Q: The target is a SufE family protein from Planctomycetota: MSGQLTQRIDDLAAEFAELEPRERLELLLEFSEKLPPLPPEFAEQRDQQLGRVQECQTPVYLWTDLVDGRVRIVADVAPEAPTVKGFVSILVELFSGVSPDEVLTAPGDLVQRFGLVDALGMVRMRGLQAIAHHIRRKVAAQMST

The starting antibody Fv, numbered sequentially along each chain, is: VH: QVQLQESGPGLVKPSETLSLTCTVSGFSFYFISDHWVRQAPGKGLEWLGVISYLGFTNYNTPFTSRLTISVDTSKNQFSLKLSSVTAADTAVYYCARRLIRPFAHWGQGTLVTVSS VL: EIVLTQSPDFQSVTPKEKVTITCRASQSSSSYLHWYQQKPDQSPKLLIKHASKLLSGIPSRFSGSGSGTDFTLTINSLEAEDAATYYCQQSLILSSTFGQGTKLEIK

Predicted structure:
């Protein structure tokens, strides 16, 4: 397996590194607009509180599974939390269509690697890291079944 | 090294649909958006629209009724269709891919002439 | 929608002169403004990103400055190969806008 996901993470980290911390937040806000609308079949599940990431104070809904051996992530984030939505959009784009082995072996400290700690502070960073760890746990669970 | 190449018919009749494909080669980047830009002879650059890796599109306002951009990730291609063309649509069409901010990667451009 | 207005539209210049091209945004823009050079029959070439960051391989006579609504591209000691059309661009992830262009010709 190539290091394709690791290369994507490194490329994105390099783009963030060219920005000042405030500009990194603005970039997250732009990414929030890239998150696709929730497909109708998942909207009913969200209404029933299925898919809720319990570790995150912000209402974040994630559905992580394998389709044809590749990771699929569907997400919904409250529009009142655009920085969280932006980060979730990044995770969806990073991990979609990637092999489960690559997801589980890729660098795990994405918030720090993207230089977002300086822009968000440690409390927000831990919340965002919890979202990323949630995805990894779901991928691992899918492989053990 | 990322490279982009436009392909498609160089001559399109009025009222028909202009159809172009951009083939991207090199390593697969994420957080990119694929854009179409055109330039009428002797005129400036005109942004047409964008598609993201996940299929989200946004079109420049004058083109919203005529423009469709699509992506085929399995072939690493994205495409443009512009319906109901007139001579005013004669231009060099560029595909461009950007990572985060500026257009770092451009195709060489393909002239499309709209003529009877 | 942000409109970018460049000035001048045309300039006839003598080699070795300093050239200044301006780009004015209709709304405040962050450092997301970029400058491109385009020679006849070529694709645009990125010169400066984020208002002031010169790309590797671009001659140091090019510089960019500005923030908010007013941005400037400067060519300090023009050379003959700099005869081209120059565009400013504001780019967001989901949209882009170009200025109308500034054509530089050699006297």
């Amino acid at each position: 397996m190539s290091g394709q996901l690791t290369q994507r993470i490194d490329d994105l980290a390099a783009e963030f590194a060219e920005l000042e911390p405030r500009e990194r937040l603005e970039l997250l806000l732009e990414f929030s607009e890239k998150l696709p609308p929730l497909p109708p079949e998942f909207a009913e599940q969200r209404d029933q509180q299925l898919g809720r990431v319990q570790e995150c104070q912000t209402p974040v809904y994630l559905w992580t599974d394998l389709v044809d051996g590749r990771v699929r992530i569907v997400a919904d984030v409250a529009p009142e939390a655009p920085t969280v939505k932006g980060f979730v959009s990044i995770l969806v784009e990073l991990f979609s269509g990637v092999s489960p082995d690559e997801v589980l072996t890729a660098p795990g400290d994405l918030v720090q690697r993207f230089g977002l700690v300086d822009a968000l502070g440690m409390v927000r960073m831990r919340g965002l890291q919890a979202i990323a760890h949630h995805i990894r746990r779901k991928v691992a669970a899918q492989m053990s079944t | 090294q990322v490279q982009l190449q436009e392909s498609g018919p160089g001559l399109v009749k009025p009222s028909e649909t202009l159809s172009l494909t951009c083939t991207v080669s090199g390593f697969s980047f994420y957080f990119i958006s694929d854009h179409w830009v055109r330039q009428a002879p002797g005129k400036g650059l005109e942004w047409l629209g964008v598609i993201s890796y996940l299929g989200f599109t946004n079109y420049n306002t004058p083109f919203t009724s005529r423009l469709t951009i699509s992506v085929d990730t399995s072939k690493n291609q994205f495409s443009l269709k512009l319906s109901s063309v007139t001579a005013a649509d004669t231009a060099v069409y560029y595909c461009a891919r950007r990572l985060i901010r500026p257009f770092a990667h451009w195709g060489q451009g393909t002239l499309v002439t709209v003529s009877s | 929608e942000i409109v970018l207005t460049q000035s001048p539209d045309f300039q006839s210049v003598t080699p070795k002169e300093k050239v200044t091209i301006t780009c004015r945004a209709s709304q405040s823009s962050s450092s997301y403004l970029h400058w491109y050079q385009q020679k006849p029959d070529q694709s645009p070439k990125l010169l400066i990103k984020h208002a002031s960051k010169l790309l590797s391989g671009i001659p140091s006579r090019f510089s960019g400055s500005g923030s908010g609504t007013d941005f400037t591209l400067t060519i300090n000691s023009l050379e003959a190969e700099d005869a081209a059309t120059y565009y400013c661009q504001q780019s967001l992830i989901l949209s882009s806008t170009f200025g109308q262009g500034t054509k530089l010709e050699i006297k």

A: Every structure and outcome here is computed by a prediction model, with no binding measured.

Q: The first round is light L94V, in CDR-L3, where the leucine's contacts are uncertain because the start has no reliable pose. What would you expect it to do to binding?

A: Probably weaken it. Valine also leaves the pose unsettled, so contacts offer no explanation. The start remains the working design.

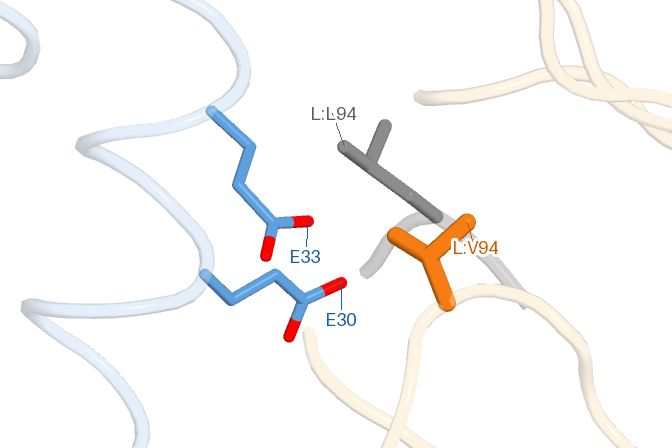
Light L94V near target E30 and E33, with the old binder overlaid on the new pose (old side chain gray, new orange, target blue). These views use one predicted model apiece and draw its polar contacts as dashes; only those that persist from model to model count as bonds in the text.

Q: Were the binder to carry heavy F56R, light S31A and light I93L, all at positions with uncertain contacts, how would it fare?

A: Likely far better, and this becomes the working design. Light L93 nestles against target L27, E30, F31 and K34, its backbone hydrogen-bonding to E30. Heavy R56, in CDR-H2, lies against target K34, P36 and P37 and bonds to the L35 backbone. Light A31 grazes target E23. Leucine and arginine plausibly anchor the pose, though no replacement is tested alone.

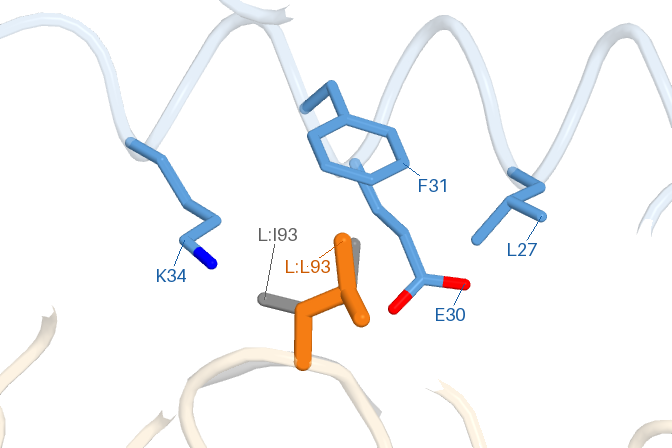
Light I93L with target L27, E30, F31 and K34.

Q: Heavy I32 only brushes target K34, while light L93 occupies that patch around target F31. Give me a call on heavy I32V with light L93N: keep, cut, or indifferent?

A: Cut; predicted binding worsens greatly, and the pose becomes unreliable. Polar asparagine probably suits the hydrophobic patch poorly, though the valine may contribute.

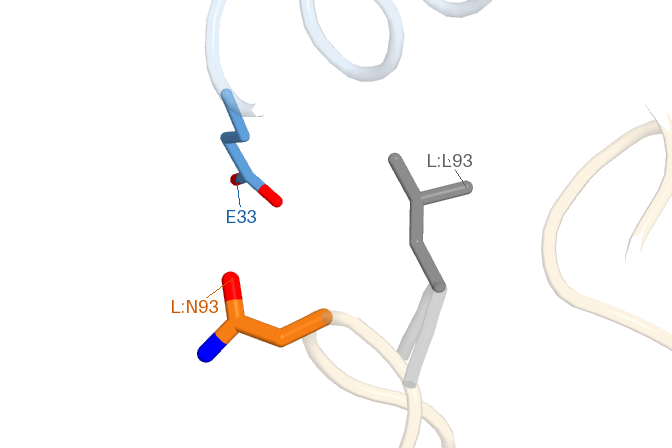
Light L93N near target E33, with the old binder overlaid on the new pose.

Q: In CDR-L2, light H50 grazes target E18 and light K53 bonds to its backbone. Light L92 rests on target E30. Does a variant with light H50K, K53N and L92V gain or lose affinity?

A: It loses much of its predicted affinity. Light K50 bonds to the target's E18 backbone and forms a salt bridge with E23, light V92 still meets target E30, and light N53 disengages. Losing lysine 53 may outweigh the new bonds.

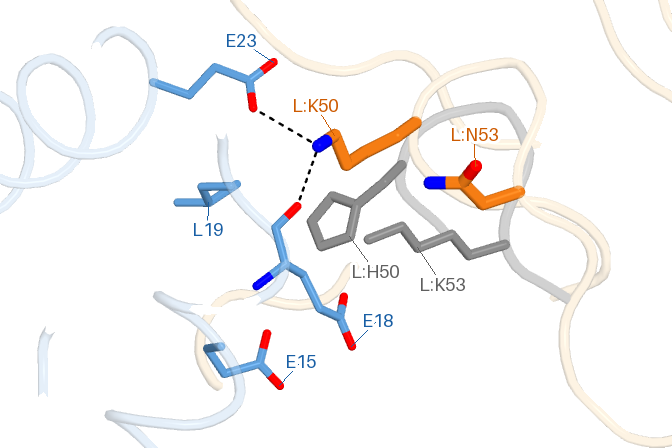
Light H50K and K53N with target E15, E18, L19 and E23.

Q: In CDR-H1, heavy F29 leans on target D11, and heavy Y30 lies along target R8 and hydrogen-bonds to it. What should heavy F29L and Y30V do, together with light L92F beside target E30?

A: Probably weaken binding. Heavy L29 loses contact, heavy V30 touches target R8 without the bond, and light F92 only skims target E30, which light Y32 now leans on. The smaller heavy side chains may lack reach.

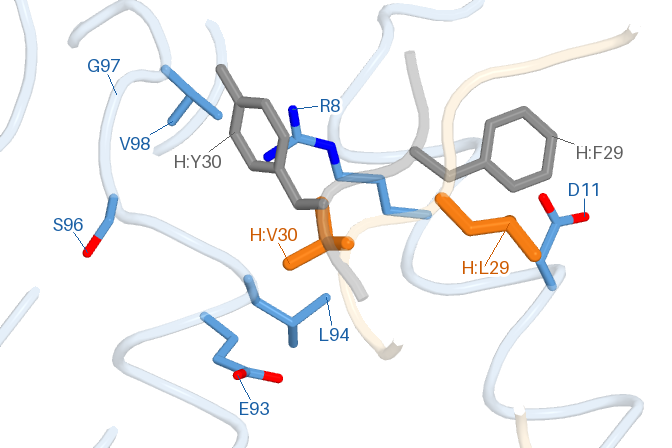
Heavy F29L and Y30V with target residues including R8, D11 and E93.

Q: Heavy R56 holds the target's K34 to P37 stretch, light A31 grazes target E23, and light L92 meets target E30. How would heavy R56Y with light A31S and L92N fare?

A: Likely worse than the working design. Light S31 brushes target E30 and light N92 stays against it. Heavy Y56 only skims target E33, K34 and P37, so the lost backbone bond and packing are plausible causes.

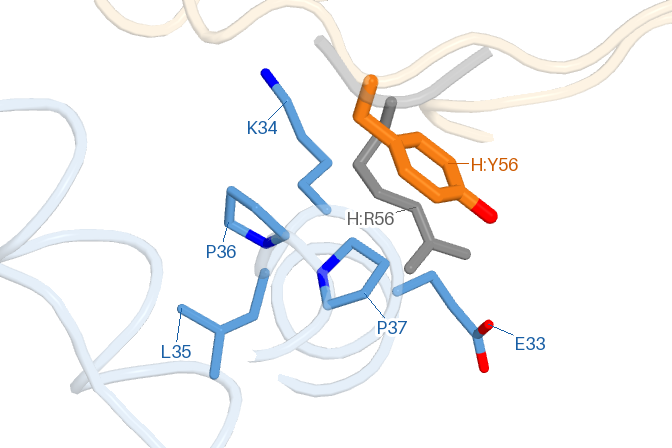
Heavy R56Y with target E33 through P37.

Q: Light Y32, in CDR-L1, makes glancing contact with target L19, E23 and E30. Is light Y32R a keep, a cut, or indifferent?

A: Keep; predicted binding improves, and it joins the working design. The arginine forms salt bridges with target E26 and E30. Positive charge seems to suit this acidic helix face better than a loosely placed ring.

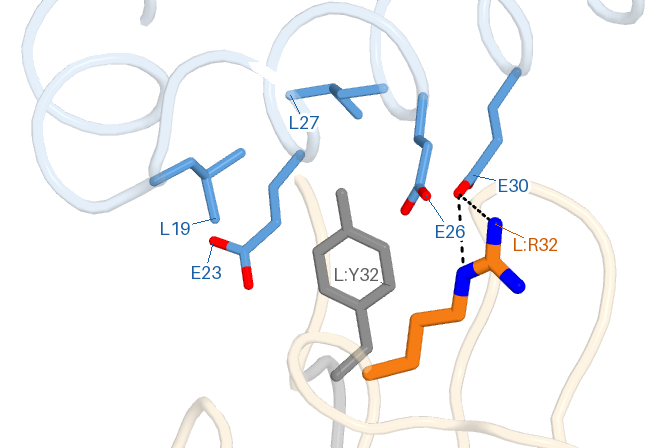
Light Y32R with target L19, E23, E26, L27 and E30.

Q: Heavy R56 now touches target K34 and bonds to the backbone of E33 and L35, with light L92 still on target E30. Does heavy R56K with light L92R gain or lose affinity?

A: Neither; predicted affinity is about level, and the working design stays. Heavy K56 retains only the bond to target E33, while light R92 forms salt bridges with target E30 and E33. Heavy R101 switches its bridge from target E30 to E15. Gains and losses may cancel.

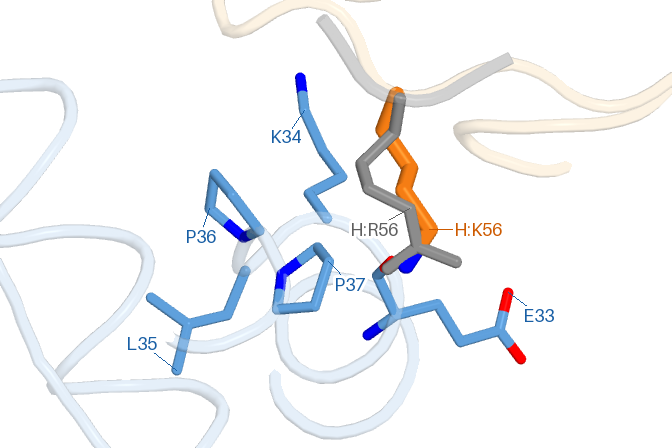
Heavy R56K with target E33 through P37.

Q: Heavy F31 sits among target L12, F31, E93 and L94, light S29 has no lasting contact, and light L92 meets target E30. What do you expect from heavy F31G with light S29V and L92Y?

A: Probably much weaker binding. Heavy G31 only grazes target E93, light V29 has no steady partner, and light Y92 stays on target E30. Losing the ring may matter in this setting, but either light replacement could also be responsible.

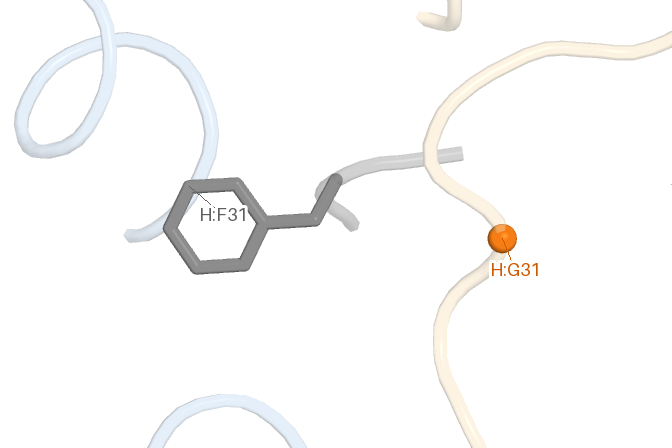
Heavy F31G, with the old binder overlaid on the new pose.

Q: Light K53 now just brushes target E18. How would the binder fare with light K53G alone?

A: Likely worse. Glycine makes no lasting contact. The loss could reflect a missing positive charge near the glutamate, or a floppier loop.

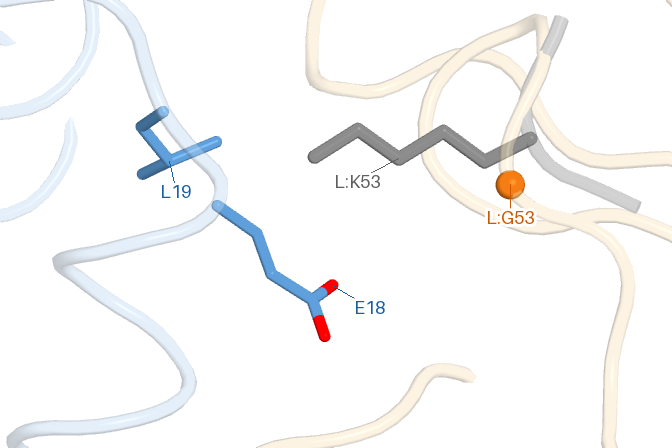
Light K53G with target E18 and L19.

Q: Light A31 rests against target E23, and light K53 still brushes target E18. What is your call on light A31M with K53P?

A: Cut; modelled binding worsens sharply. Light M31 meets target E26 instead, light P53 loses contact, and heavy R101 trades its salt bridge with target E30 for one with E18. Methionine's bulk may shift the fit, while proline removes a charge and constrains the backbone.

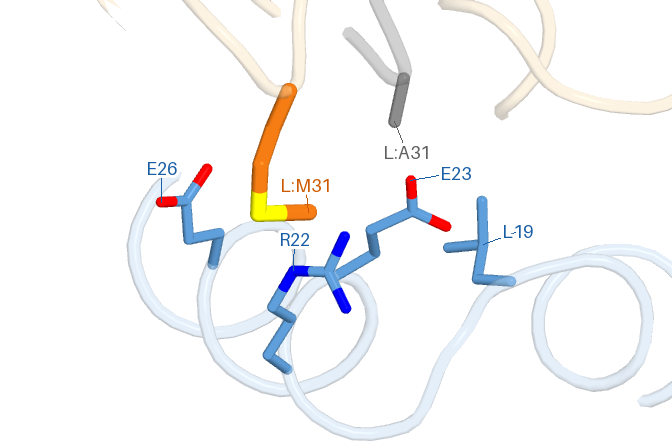
Light A31M with target L19, R22, E23 and E26.

Q: Heavy I32 skims target K34 and E93, and heavy R98, in CDR-H3, has no steady target partner. Does heavy I32Y with R98S gain or lose affinity?

A: It gains a great deal of predicted affinity and becomes the working design. Heavy Y32 merely grazes target K34 and heavy S98 has no lasting contact, so direct contacts don't explain it. Elsewhere, heavy F29 settles onto target D11 and E15, and heavy Y30 bonds to target R8. The pair may help by repositioning CDR-H1.

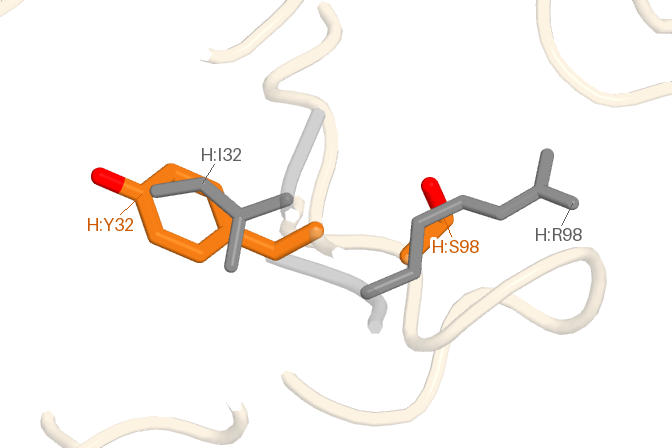
Heavy I32Y and R98S, with no target residue near enough to draw.

Q: Heavy F31 now contacts target R8, L12, F31, E93 and L94, while heavy Y32 grazes target K34. What would heavy F31G with Y32F do to binding, if anything?

A: Probably little, so the working design stands. Both new residues touch the target only faintly. Heavy F29 loses its packing, but heavy S28 bonds to target Q4, and heavy Y30 now bonds through its backbone to target R8 and also to the target's G97 backbone. A rearranged loop may compensate for the missing ring.

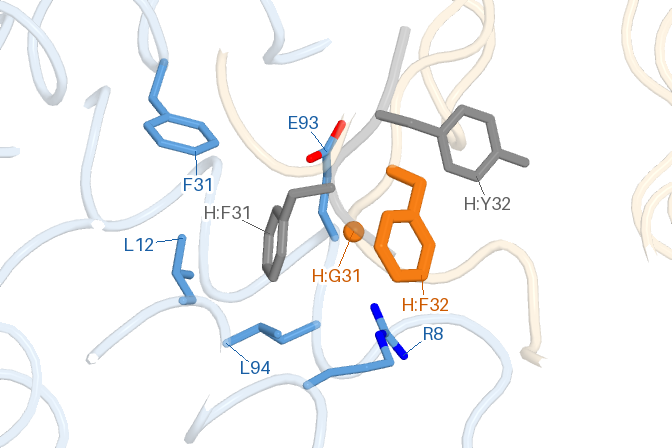
Heavy F31G and Y32F with target R8, L12, F31, E93 and L94.

Q: Light L92 still lies against target E30. How would light L92N fare by itself?

A: Likely on par with the working design, which keeps its leucine. Asparagine preserves that contact, although heavy Y30 loses its bond to target R8 and heavy Y53 its packing against target E93. A hydrophobic side chain appears optional here.

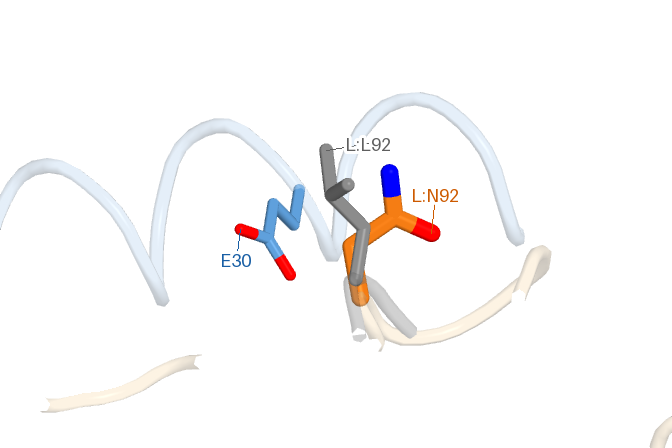
Light L92N with target E30.

Q: Light R32 forms a salt bridge with target E30, light L92 touches the same glutamate, and light L93 covers target L27, E30, F31 and K34. For light R32Y, L92I and L93K: keep, cut, or indifferent?

A: Cut; predicted binding worsens drastically, and no dependable pose remains. Removing the salt bridge while putting a charge on the hydrophobic patch is a likely cause, though the effects cannot be separated.

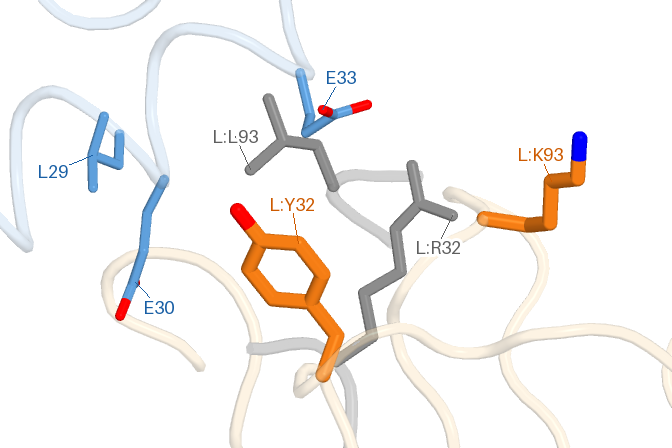
Light L93K and R32Y near target L29, E30 and E33, with the old binder overlaid on the new pose.

Q: Which design ranks best overall?

A: The one carrying heavy I32Y, F56R and R98S with light S31A, Y32R and I93L. It has a confident pose and is predicted to bind far better than the start.

Its sequence is: VH: QVQLQESGPGLVKPSETLSLTCTVSGFSFYFYSDHWVRQAPGKGLEWLGVISYLGRTNYNTPFTSRLTISVDTSKNQFSLKLSSVTAADTAVYYCARSLIRPFAHWGQGTLVTVSS VL: EIVLTQSPDFQSVTPKEKVTITCRASQSSSARLHWYQQKPDQSPKLLIKHASKLLSGIPSRFSGSGSGTDFTLTINSLEAEDAATYYCQQSLLLSSTFGQGTKLEIK

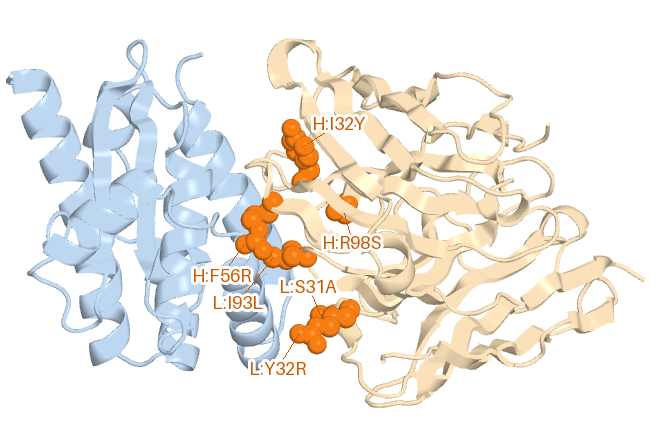
The final complex, with the target pale blue, the binder pale orange and side chains differing from the start as orange spheres.

Q: What does this target want from a binder?

A: The predictions favor leucine at light 93 against target L27 and F31, surrounded by positive charges facing glutamates: light R32 and heavy R101 at target E30, and light K49 and K53 at target E18. Single replacements support light R32 and K53, whereas the case for the leucine rests on combinations.

They also favor arginine at heavy 56 reaching the target's backbone around L35, aromatics at heavy 29 and 30 beside target D11 and R8, a small residue at light 31, and heavy Y32 paired with S98. Light 92 accepts asparagine, and the ring at heavy 31 is dispensable in at least one setting.

The predictions argue against combinations that put a polar or charged side chain at light 93 or bulk at light 31, and against giving up lysine at light 53.